A phenylalanine near the end of a helix, close to the target's C-terminus, gave this site its most recognizable feature: an aromatic ring right beside a glutamate. The target was a phosphatase from Cyanophyceae, and our binder was a 77-residue minibinder with two helices joined by a loop.

Target sequence: MTQIKDFLQISDSISTAGQPTTREFLAIKDSGHQTVINLALIDSPGALTDESQIVQALGLDYVHIPVQWEAPRPQDALRFFEVMNQHQDETIFIHCAANKRVAAFVFLYRVLCLGDDRALALAALHQIWEPNPVWQRFINAMLQEFYPRKAPSF

Starting binder sequence: QNEEAREIIEFFRRQLREFLSRSHEYQRRRARRSSRKSSRRSGSSREEREFRRFSAEFAALFERFEAFIEALEAARR

The two are predicted to dock like this:
Amino acid sequence: MTQIKDFLQISDSISTAGQPTTREFLAIKDSGHQTVINLALIDSPGALTDESQIVQALGLDYVHIPVQWEAPRPQDALRFFEVMNQHQDETIFIHCAANKRVAAFVFLYRVLCLGDDRALALAALHQIWEPNPVWQRFINAMLQEFYPRKAPSF
Amino acid sequence: QNEEAREIIEFFRRQLREFLSRSHEYQRRRARRSSRKSSRRSGSSREEREFRRFSAEFAALFERFEAFIEALEAARR
Repeated sequence: MTQIKDFLQISDSISTAGQPTTREFLAIKDSGHQTVINLALIDSPGALTDESQIVQALGLDYVHIPVQWEAPRPQDALRFFEVMNQHQDETIFIHCAANKRVAAFVFLYRVLCLGDDRALALAALHQIWEPNPVWQRFINAMLQEFYPRKAPSF
Repeated sequence: QNEEAREIIEFFRRQLREFLSRSHEYQRRRARRSSRKSSRRSGSSREEREFRRFSAEFAALFERFEAFIEALEAARR
């Protein structure tokens, strides 16, 4: 599992990564995951055309939320939160092409839905990348819109 | 016309914000119970059932929101 491109385990029940190979989905199944969430576009680098069929043939649930790299939308993040809440008692594997979109969406989920410590959630995001201006504006807008108490700005 | 669409979007945003606030509170309370007095084997099952019902309501609301957004995008071409 840790050999998968850009792998980062967030908790006992949440693992994140870049694009797995076909064989690596077998390892994801064998590790006890029950649901795979893919945030990459169908034409993203390394995307597997038959990924849905591969994952479902292994007996896993599959959710595809294609997120535009240059224009993430609030409804995409809200759909992701809804899926995560529906599967909250499962072990979930979440990927895109290089974990960058996933790291941003998981950060928002941890802060907005789970109530995790913001500094720890931010540190996990920064293990993958420091968001570019487009993604930083998106993150800030989501926090401003949906977080009940505004955090002090830095 | 665009003003009415904005009002409907704002209504959905308010409802979705309420759900996220409730999810946030549920998850925090769940985490505190499991880290402290861990004498509860399934003592929070009522709260879990209520949260699952609430989550189903959120899913239904979100599907109506997505359908509305798709209809707006289709109309704009």

All the structures and binding changes we will discuss came from a computational model, and none was observed in an experiment.

That phenylalanine was the target's F146, and the glutamate was E145. At the start, the binder's first helix ran from this pair past the target's F81, C113 and L114 to a loop carrying Q88 and D89. The second helix lay along the target from Q75 to D89. Each variant was built on the current lead, the best design so far, and compared with it.

## F58V and E66R

We began in the binder's second helix, where F58V with E66R was predicted to impair binding severely. F58 had rested against the target's E82, while E66 had no consistent partner. The variant could not be placed reliably on the target. Valine may have been too small to replace the ring, or arginine unwelcome near the target's R79, but the pair left us unable to tell.

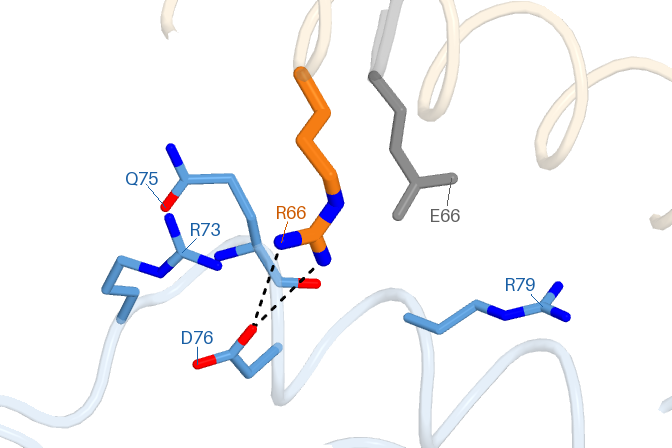
E66R is shown near the target's R73, Q75, D76 and R79, with the old side chain gray, the new one orange and target residues blue. Here and below, any dashes link polar atoms that lie close in one sampled model; the description keeps to bonds found in a majority of the models.

## R52K and R64A

Predicted affinity decreased with R52K and R64A, both in the second helix. R52 had formed a salt bridge with the target's D89, whereas R64 had no lasting contact. Lysine kept the charge but perhaps lacked arginine's reach. With no dependable model of the complex, and a second substitution present, that remained a guess.

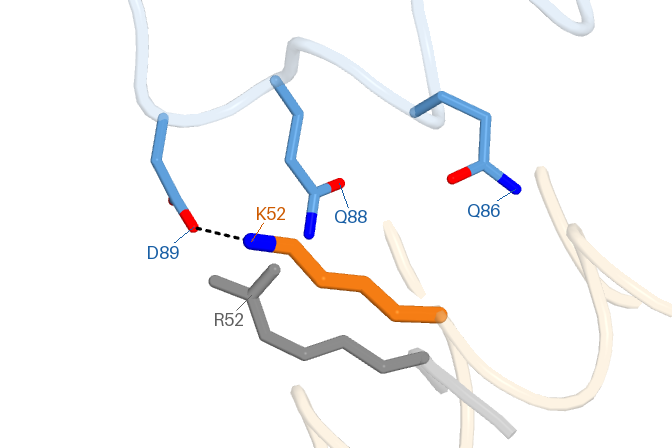
R52K appears with the target's Q86, Q88 and D89.

## F51M and E66G

Combining F51M and E66G, again in the second helix, was expected to reduce affinity sharply. F51 had lain against the target's N85 and Q88, and the variant's position became uncertain. Methionine offers no flat ring, and glycine tends to weaken a helix even away from an interface, so either could have contributed.

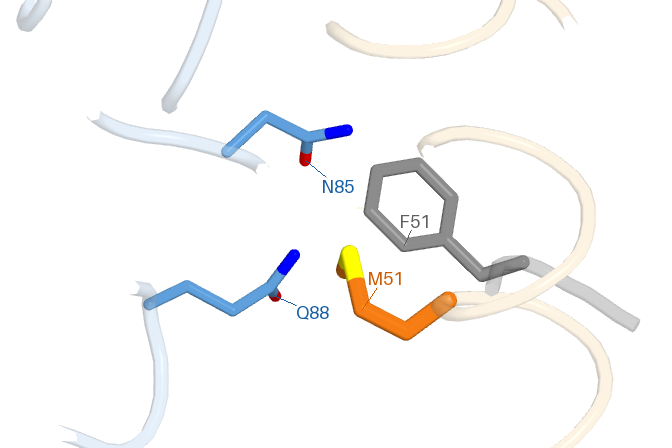
F51M is drawn beside the target's N85 and Q88.

## R13N

In the first helix, R13N alone was predicted to diminish binding greatly. R13 had only grazed the target's E145 and F146, yet no trustworthy complex emerged without it. So light a contact hardly explained the loss. Possibly the positive charge near E145 mattered, or asparagine's poor fit to helices did.

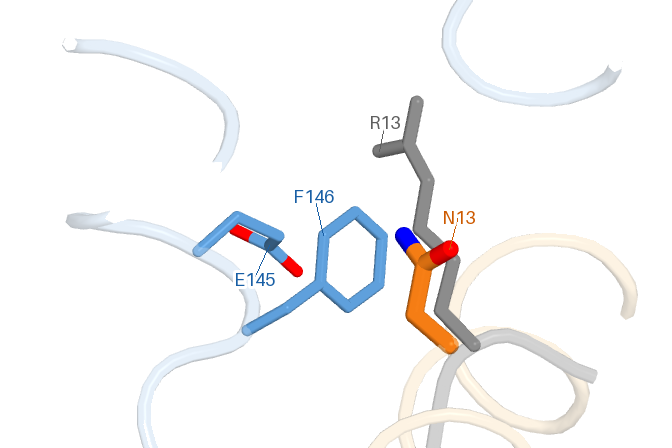
The target's E145 and F146 accompany R13N.

## Q27M and R28E

Farther along that helix, Q27M with R28E brought a large decrease in predicted affinity. Q27 had hydrogen-bonded to the target's Q88 and leaned on L114, while R28 had brushed L114 and G115. The model found no convincing arrangement for this variant. Methionine could not replace the amide's hydrogen bonding, and glutamate reversed a charge, giving us two plausible causes.

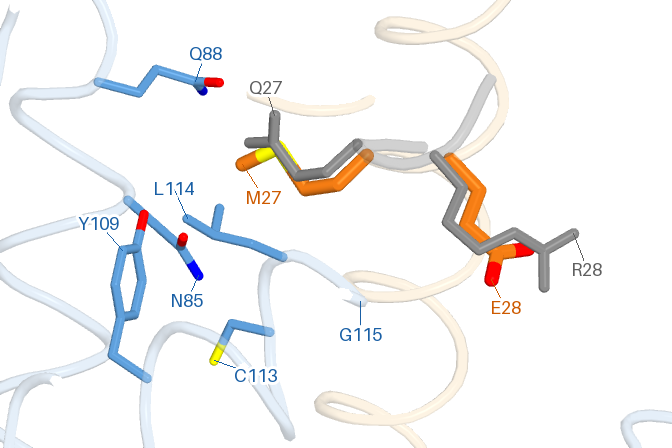
Q27M and R28E are shown with target residues including Q88, L114 and G115.

## R13K and A31R

Together, R13K and A31R in the first helix were predicted to improve binding. K13 lay against the target's E145 and formed a salt bridge that arginine had not. R31, replacing an alanine with no regular contact, hydrogen-bonded to the backbone of the target's L114 and G115 and paired with D116.

Each new side chain thus met a carboxylate, which probably outweighed the binder's E10 coming close to the like-charged E145. We could not divide the credit, and both substitutions entered the current lead.

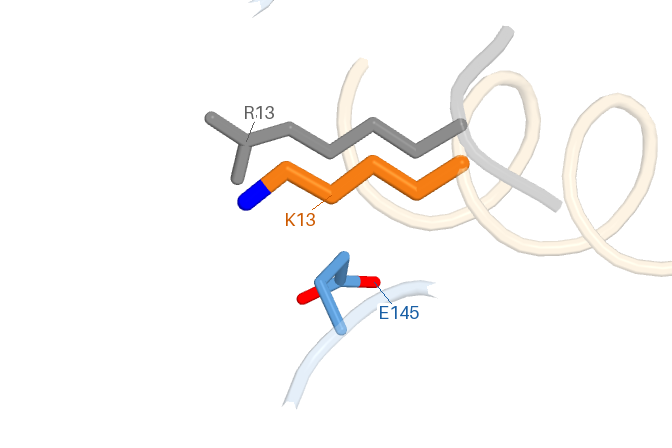
R13K is pictured with the target's E145.

## R17L

R17L, also in the first helix, was expected to reduce affinity drastically. R17 had bound the target's E145 through both a salt bridge and a backbone hydrogen bond, and had rested on F146, despite the nearby positive charge of R149. Leucine left the binder without a credible placement, suggesting that a hydrocarbon side chain could not stand in for those polar interactions.

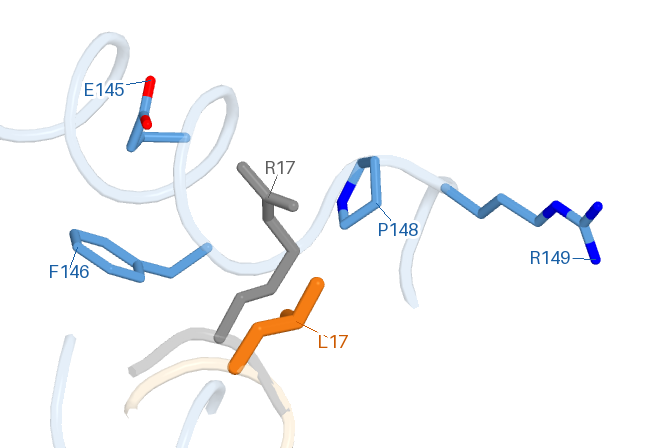
R17L appears among the target's E145, F146, P148 and R149.

## R31E and E48R

Two charge reversals, R31E in the first helix and E48R in the second, were predicted to impair binding. E31 lost arginine's hold on the target's L114, G115 and D116, as one might expect of an acid facing another acid. R48 removed a like-charge pairing with the target's D89 but scarcely reached it. The binder's E73 also gained a salt bridge to the target's R73. The lost interactions at position 31 seemed the likeliest cause, though untested alone.

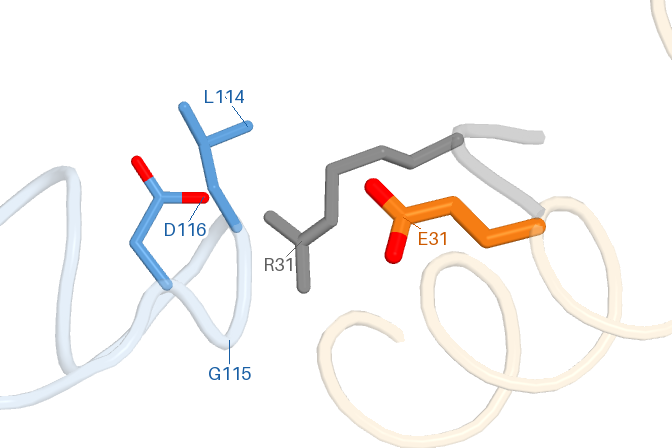
R31E is shown against the target's L114, G115 and D116.

## R28F

Predicted affinity decreased steeply with R28F in the first helix. In the current lead, R28 had no persistent target contact, yet phenylalanine left the complex poorly defined. The contacts offered no explanation. Both variants that removed this arginine had fared badly, so its charge may have mattered indirectly.

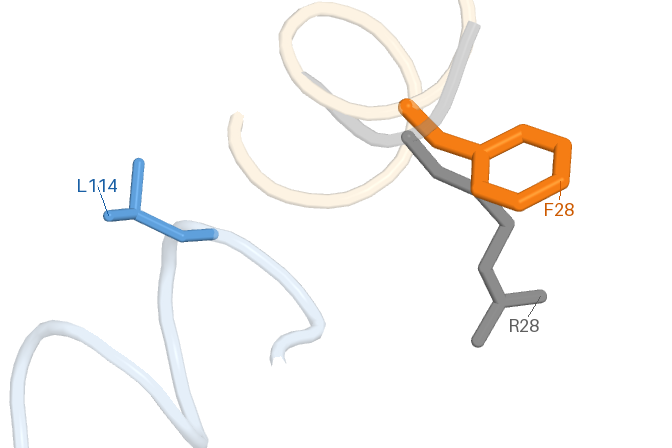
R28F is drawn near the target's L114.

## S23F

Midway along the first helix, S23F was predicted to diminish binding. Serine had only skimmed the target's N85 and C113. Phenylalanine pressed against both and reached Y109, and the binder's S55 gained a hydrogen bond to N85. More contact, then, did not mean a better design. Perhaps the ring crowded a partly polar spot suited to a small residue.

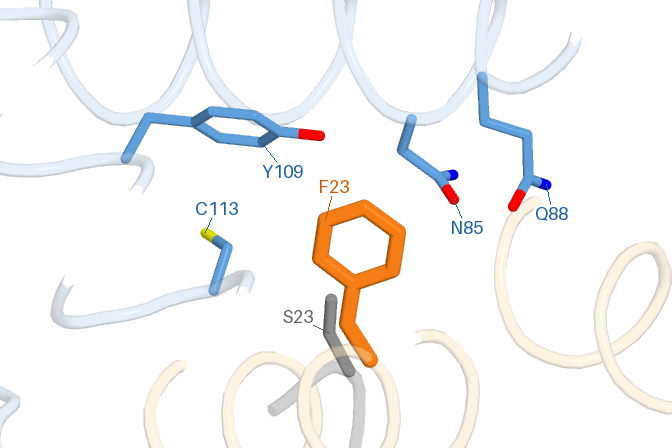
S23F sits among the target's N85, Q88, Y109 and C113.

## A59V and F62Y

In the second helix, A59V with F62Y was expected to reduce affinity substantially. A59 had sat against the target's E82, and F62 against Q75, L78 and R79. The variant had no well-determined binding position. Both substitutions added bulk at existing contacts, so valine's branch or tyrosine's hydroxyl may simply not have fitted.

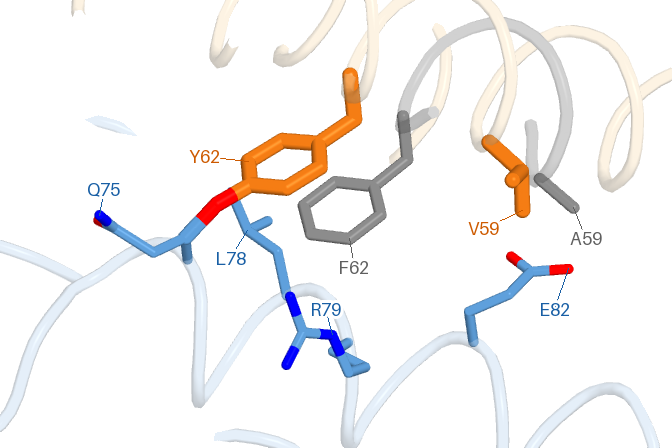
F62Y and A59V are shown with the target's Q75, L78, R79 and E82.

## E48H

On its own, E48H near the start of the second helix was predicted to impair binding. This was surprising, since E48 had sat close to the target's D89 and histidine removed that like charge. No reliable complex was available to explain it. The glutamate might have supported the arginine-rich binder's own fold, which would also fit the earlier variant containing E48R.

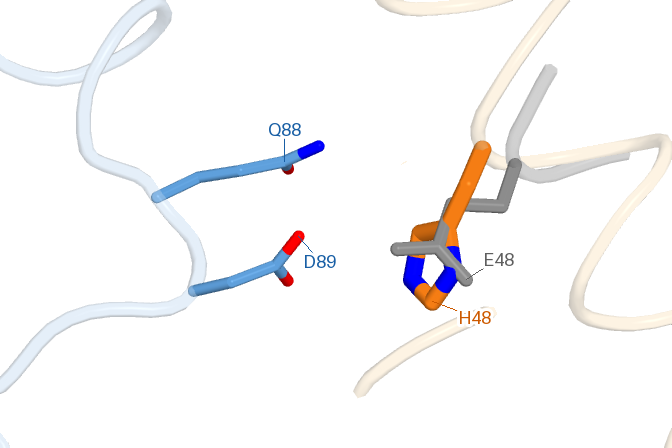
E48H appears beside the target's Q88 and D89.

## L20F

L20F, in the first helix, was predicted to boost binding. Leucine had touched the target's F81 and F146. Phenylalanine kept those partners and added L78, L112, C113 and P148, apparently filling a hydrophobic hollow more completely.

Its neighbors adjusted too. The binder's L16 settled against F146 and R17 against R149, while H24 traded a backbone-to-backbone hydrogen bond with the target's C113 for a bond to the backbone of V111. This variant became the current lead.

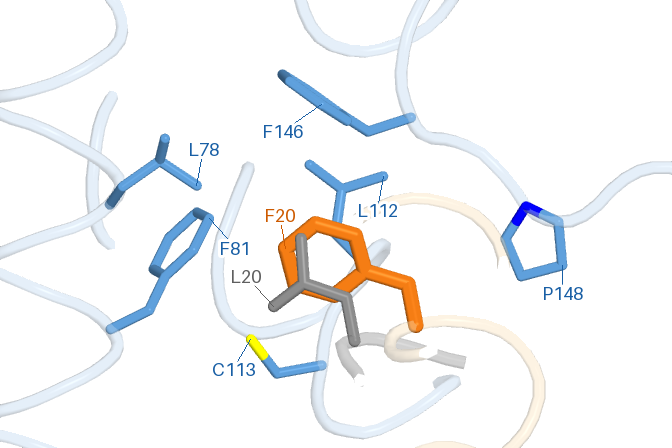
L20F is surrounded by the target's L78, F81, L112, C113, F146 and P148.

## H24Q and R30K

With H24Q and R30K in the first helix, predicted affinity stayed about the same. Glutamine preserved histidine's hydrogen bonds to the backbone of the target's V111 and L112 and stayed against G115 and P148, though it left Y147. K30 only brushed Q88 and D89, giving up arginine's salt bridge to the latter. The binder's Q27 lost its hydrogen bond to Q88, and R17 and F58 lost some packing. Those interactions seemed dispensable or compensated here, and we kept the current lead.

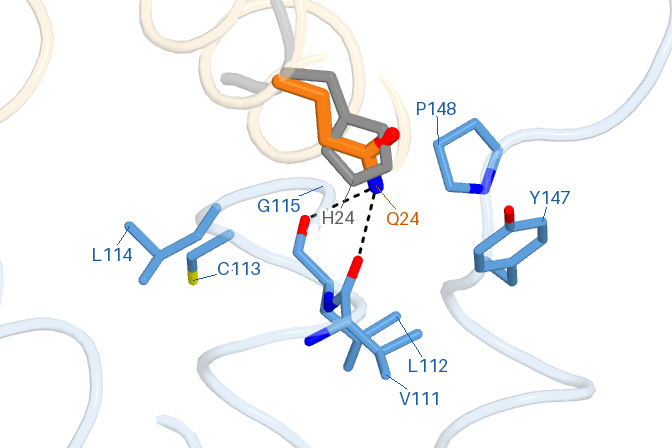
H24Q is shown with target residues including V111, L112, G115, Y147 and P148.

## H24F and E73K

Pairing H24F in the first helix with E73K in the second was predicted to diminish binding severely. The binder's E73 had no regular target partner, whereas H24 had hydrogen-bonded to the backbone of V111 and L112. The variant could not be positioned with confidence. Unlike glutamine, phenylalanine has no side-chain donor for that backbone, a reasonable explanation, although E73K could have contributed.

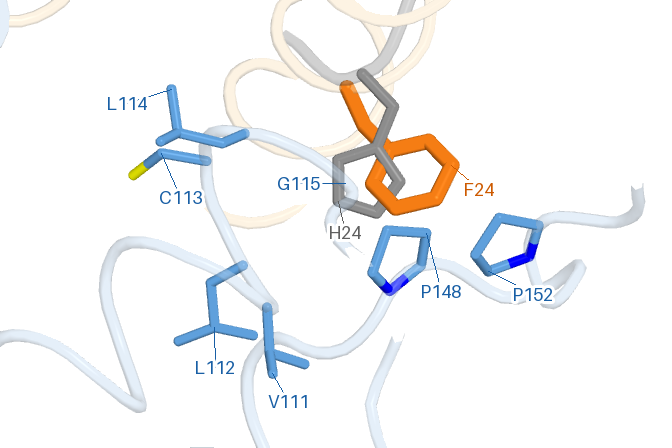
H24F is drawn with target residues including V111, L112, G115 and P148.

## G43M

In the binder's connecting loop, G43M was expected to enhance affinity. Glycine had made no sustained contact, and methionine only just reached the target's D89. Meanwhile, a salt bridge that the binder's E66 had by then formed with the target's R79 disappeared. These contacts did not account for the gain, though replacing glycine may have steadied the loop. M43 joined the current lead.

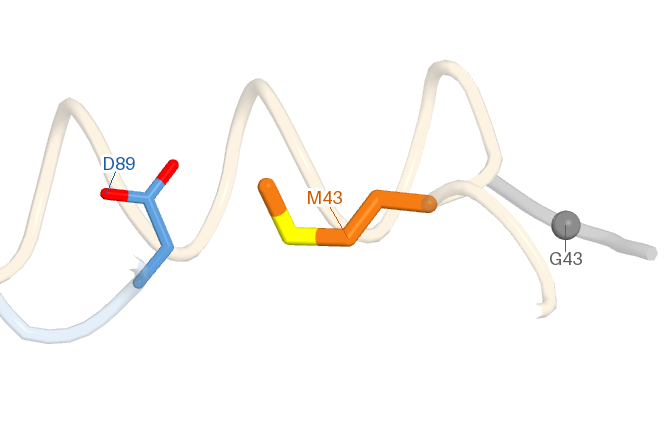
G43M is shown near the target's D89, with the old binder superimposed on the new pose.

## R17W

Back in the first helix, R17W was predicted to impair binding. Tryptophan lay against the target's F146 and P148 and hydrogen-bonded to the backbone of Y147, but gave up arginine's salt bridge and backbone hydrogen bond with E145. Since neither leucine nor tryptophan had matched arginine, engaging E145 seemed more valuable here than a larger hydrophobic surface.

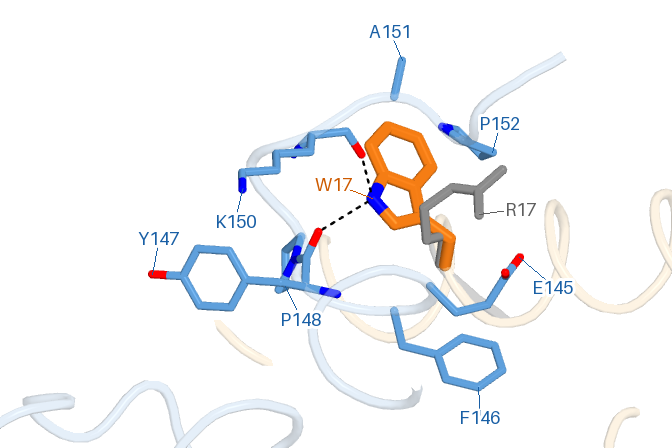
R17W appears with target residues including E145, F146, Y147 and P148.

## L16F and A59S

Predicted affinity increased with L16F in the first helix and A59S in the second. F16 met the same target residues as leucine, L78 and F146, presumably with a broader surface. S59 stayed against the target's E82 and added hydrogen bonds to E82 and Q86, which alanine's methyl group could not make. Either or both could have helped, and both passed into the current lead.

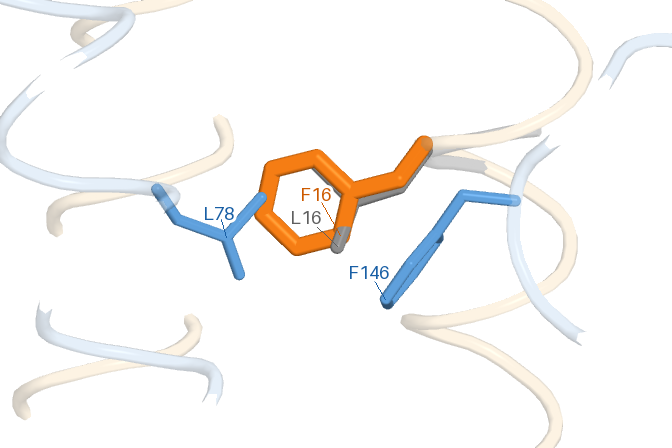
L16F is pictured with the target's L78 and F146.

## S35E and R41K

S35E in the first helix and R41K in the loop were predicted to leave binding essentially unchanged. Neither position engaged the target consistently, before or after, which fitted the neutral outcome. We carried neither substitution forward.

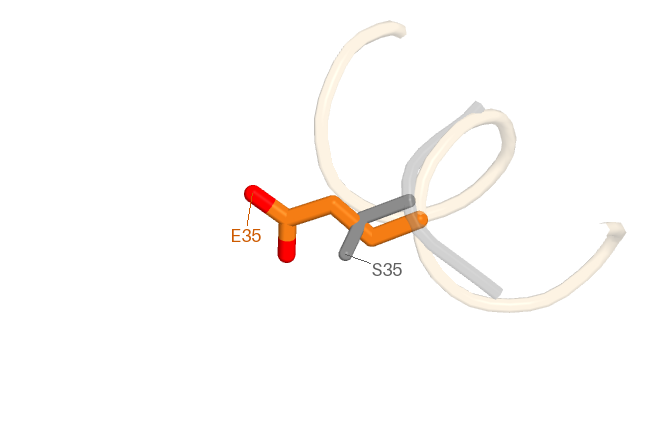
S35E is shown with no target residue close enough to be drawn.

## The design and its target

The best design overall was the variant that introduced L16F and A59S, on top of R13K, A31R, L20F and G43M. Its interface was modelled with confidence, and it was predicted to bind far better than the starting binder.

Final binder sequence: QNEEAREIIEFFKRQFREFFSRSHEYQRRRRRRSSRKSSRRSMSSREEREFRRFSAEFSALFERFEAFIEALEAARR

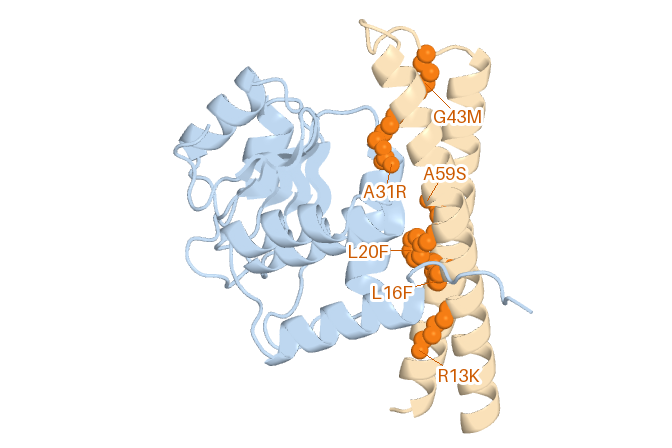
The whole final complex is shown with the target pale blue, the binder pale orange and the side chains that differ from the start as orange spheres.

So what did this target want? The predictions favored an aromatic center with polar edges. The binder's F20 gave the clearest evidence, sitting among the target's F81, L112, C113, F146 and P148. F16 lay beside it, and F58, F62 and F65 gathered around the target's L78, although none of these was tested alone.

At the edges, the predictions favored long, positive side chains facing the target's acids: K13 and R17 at E145, and R31 at D116. Binder position 24 appeared to need a hydrogen-bond donor, histidine or glutamine, for the backbone of V111 and L112. Small polar residues suited positions 23 and 59, with serines bonding to the backbone of C113 and to E82 and Q86, respectively. The binder's Y26, Q27, R30 and F51 met the target's Q88, and methionine was preferred to glycine at loop position 43, for unclear reasons.

The predictions argued against asparagine at binder position 13, hydrophobic replacements for R17 and a bulky ring at 23. Less certainly, because they came paired with other substitutions, they disfavored phenylalanine at 24, an acid at 31 and added bulk at 59 or 62. They also favored keeping R28 and E48, whose value could not be read from their contacts with the target.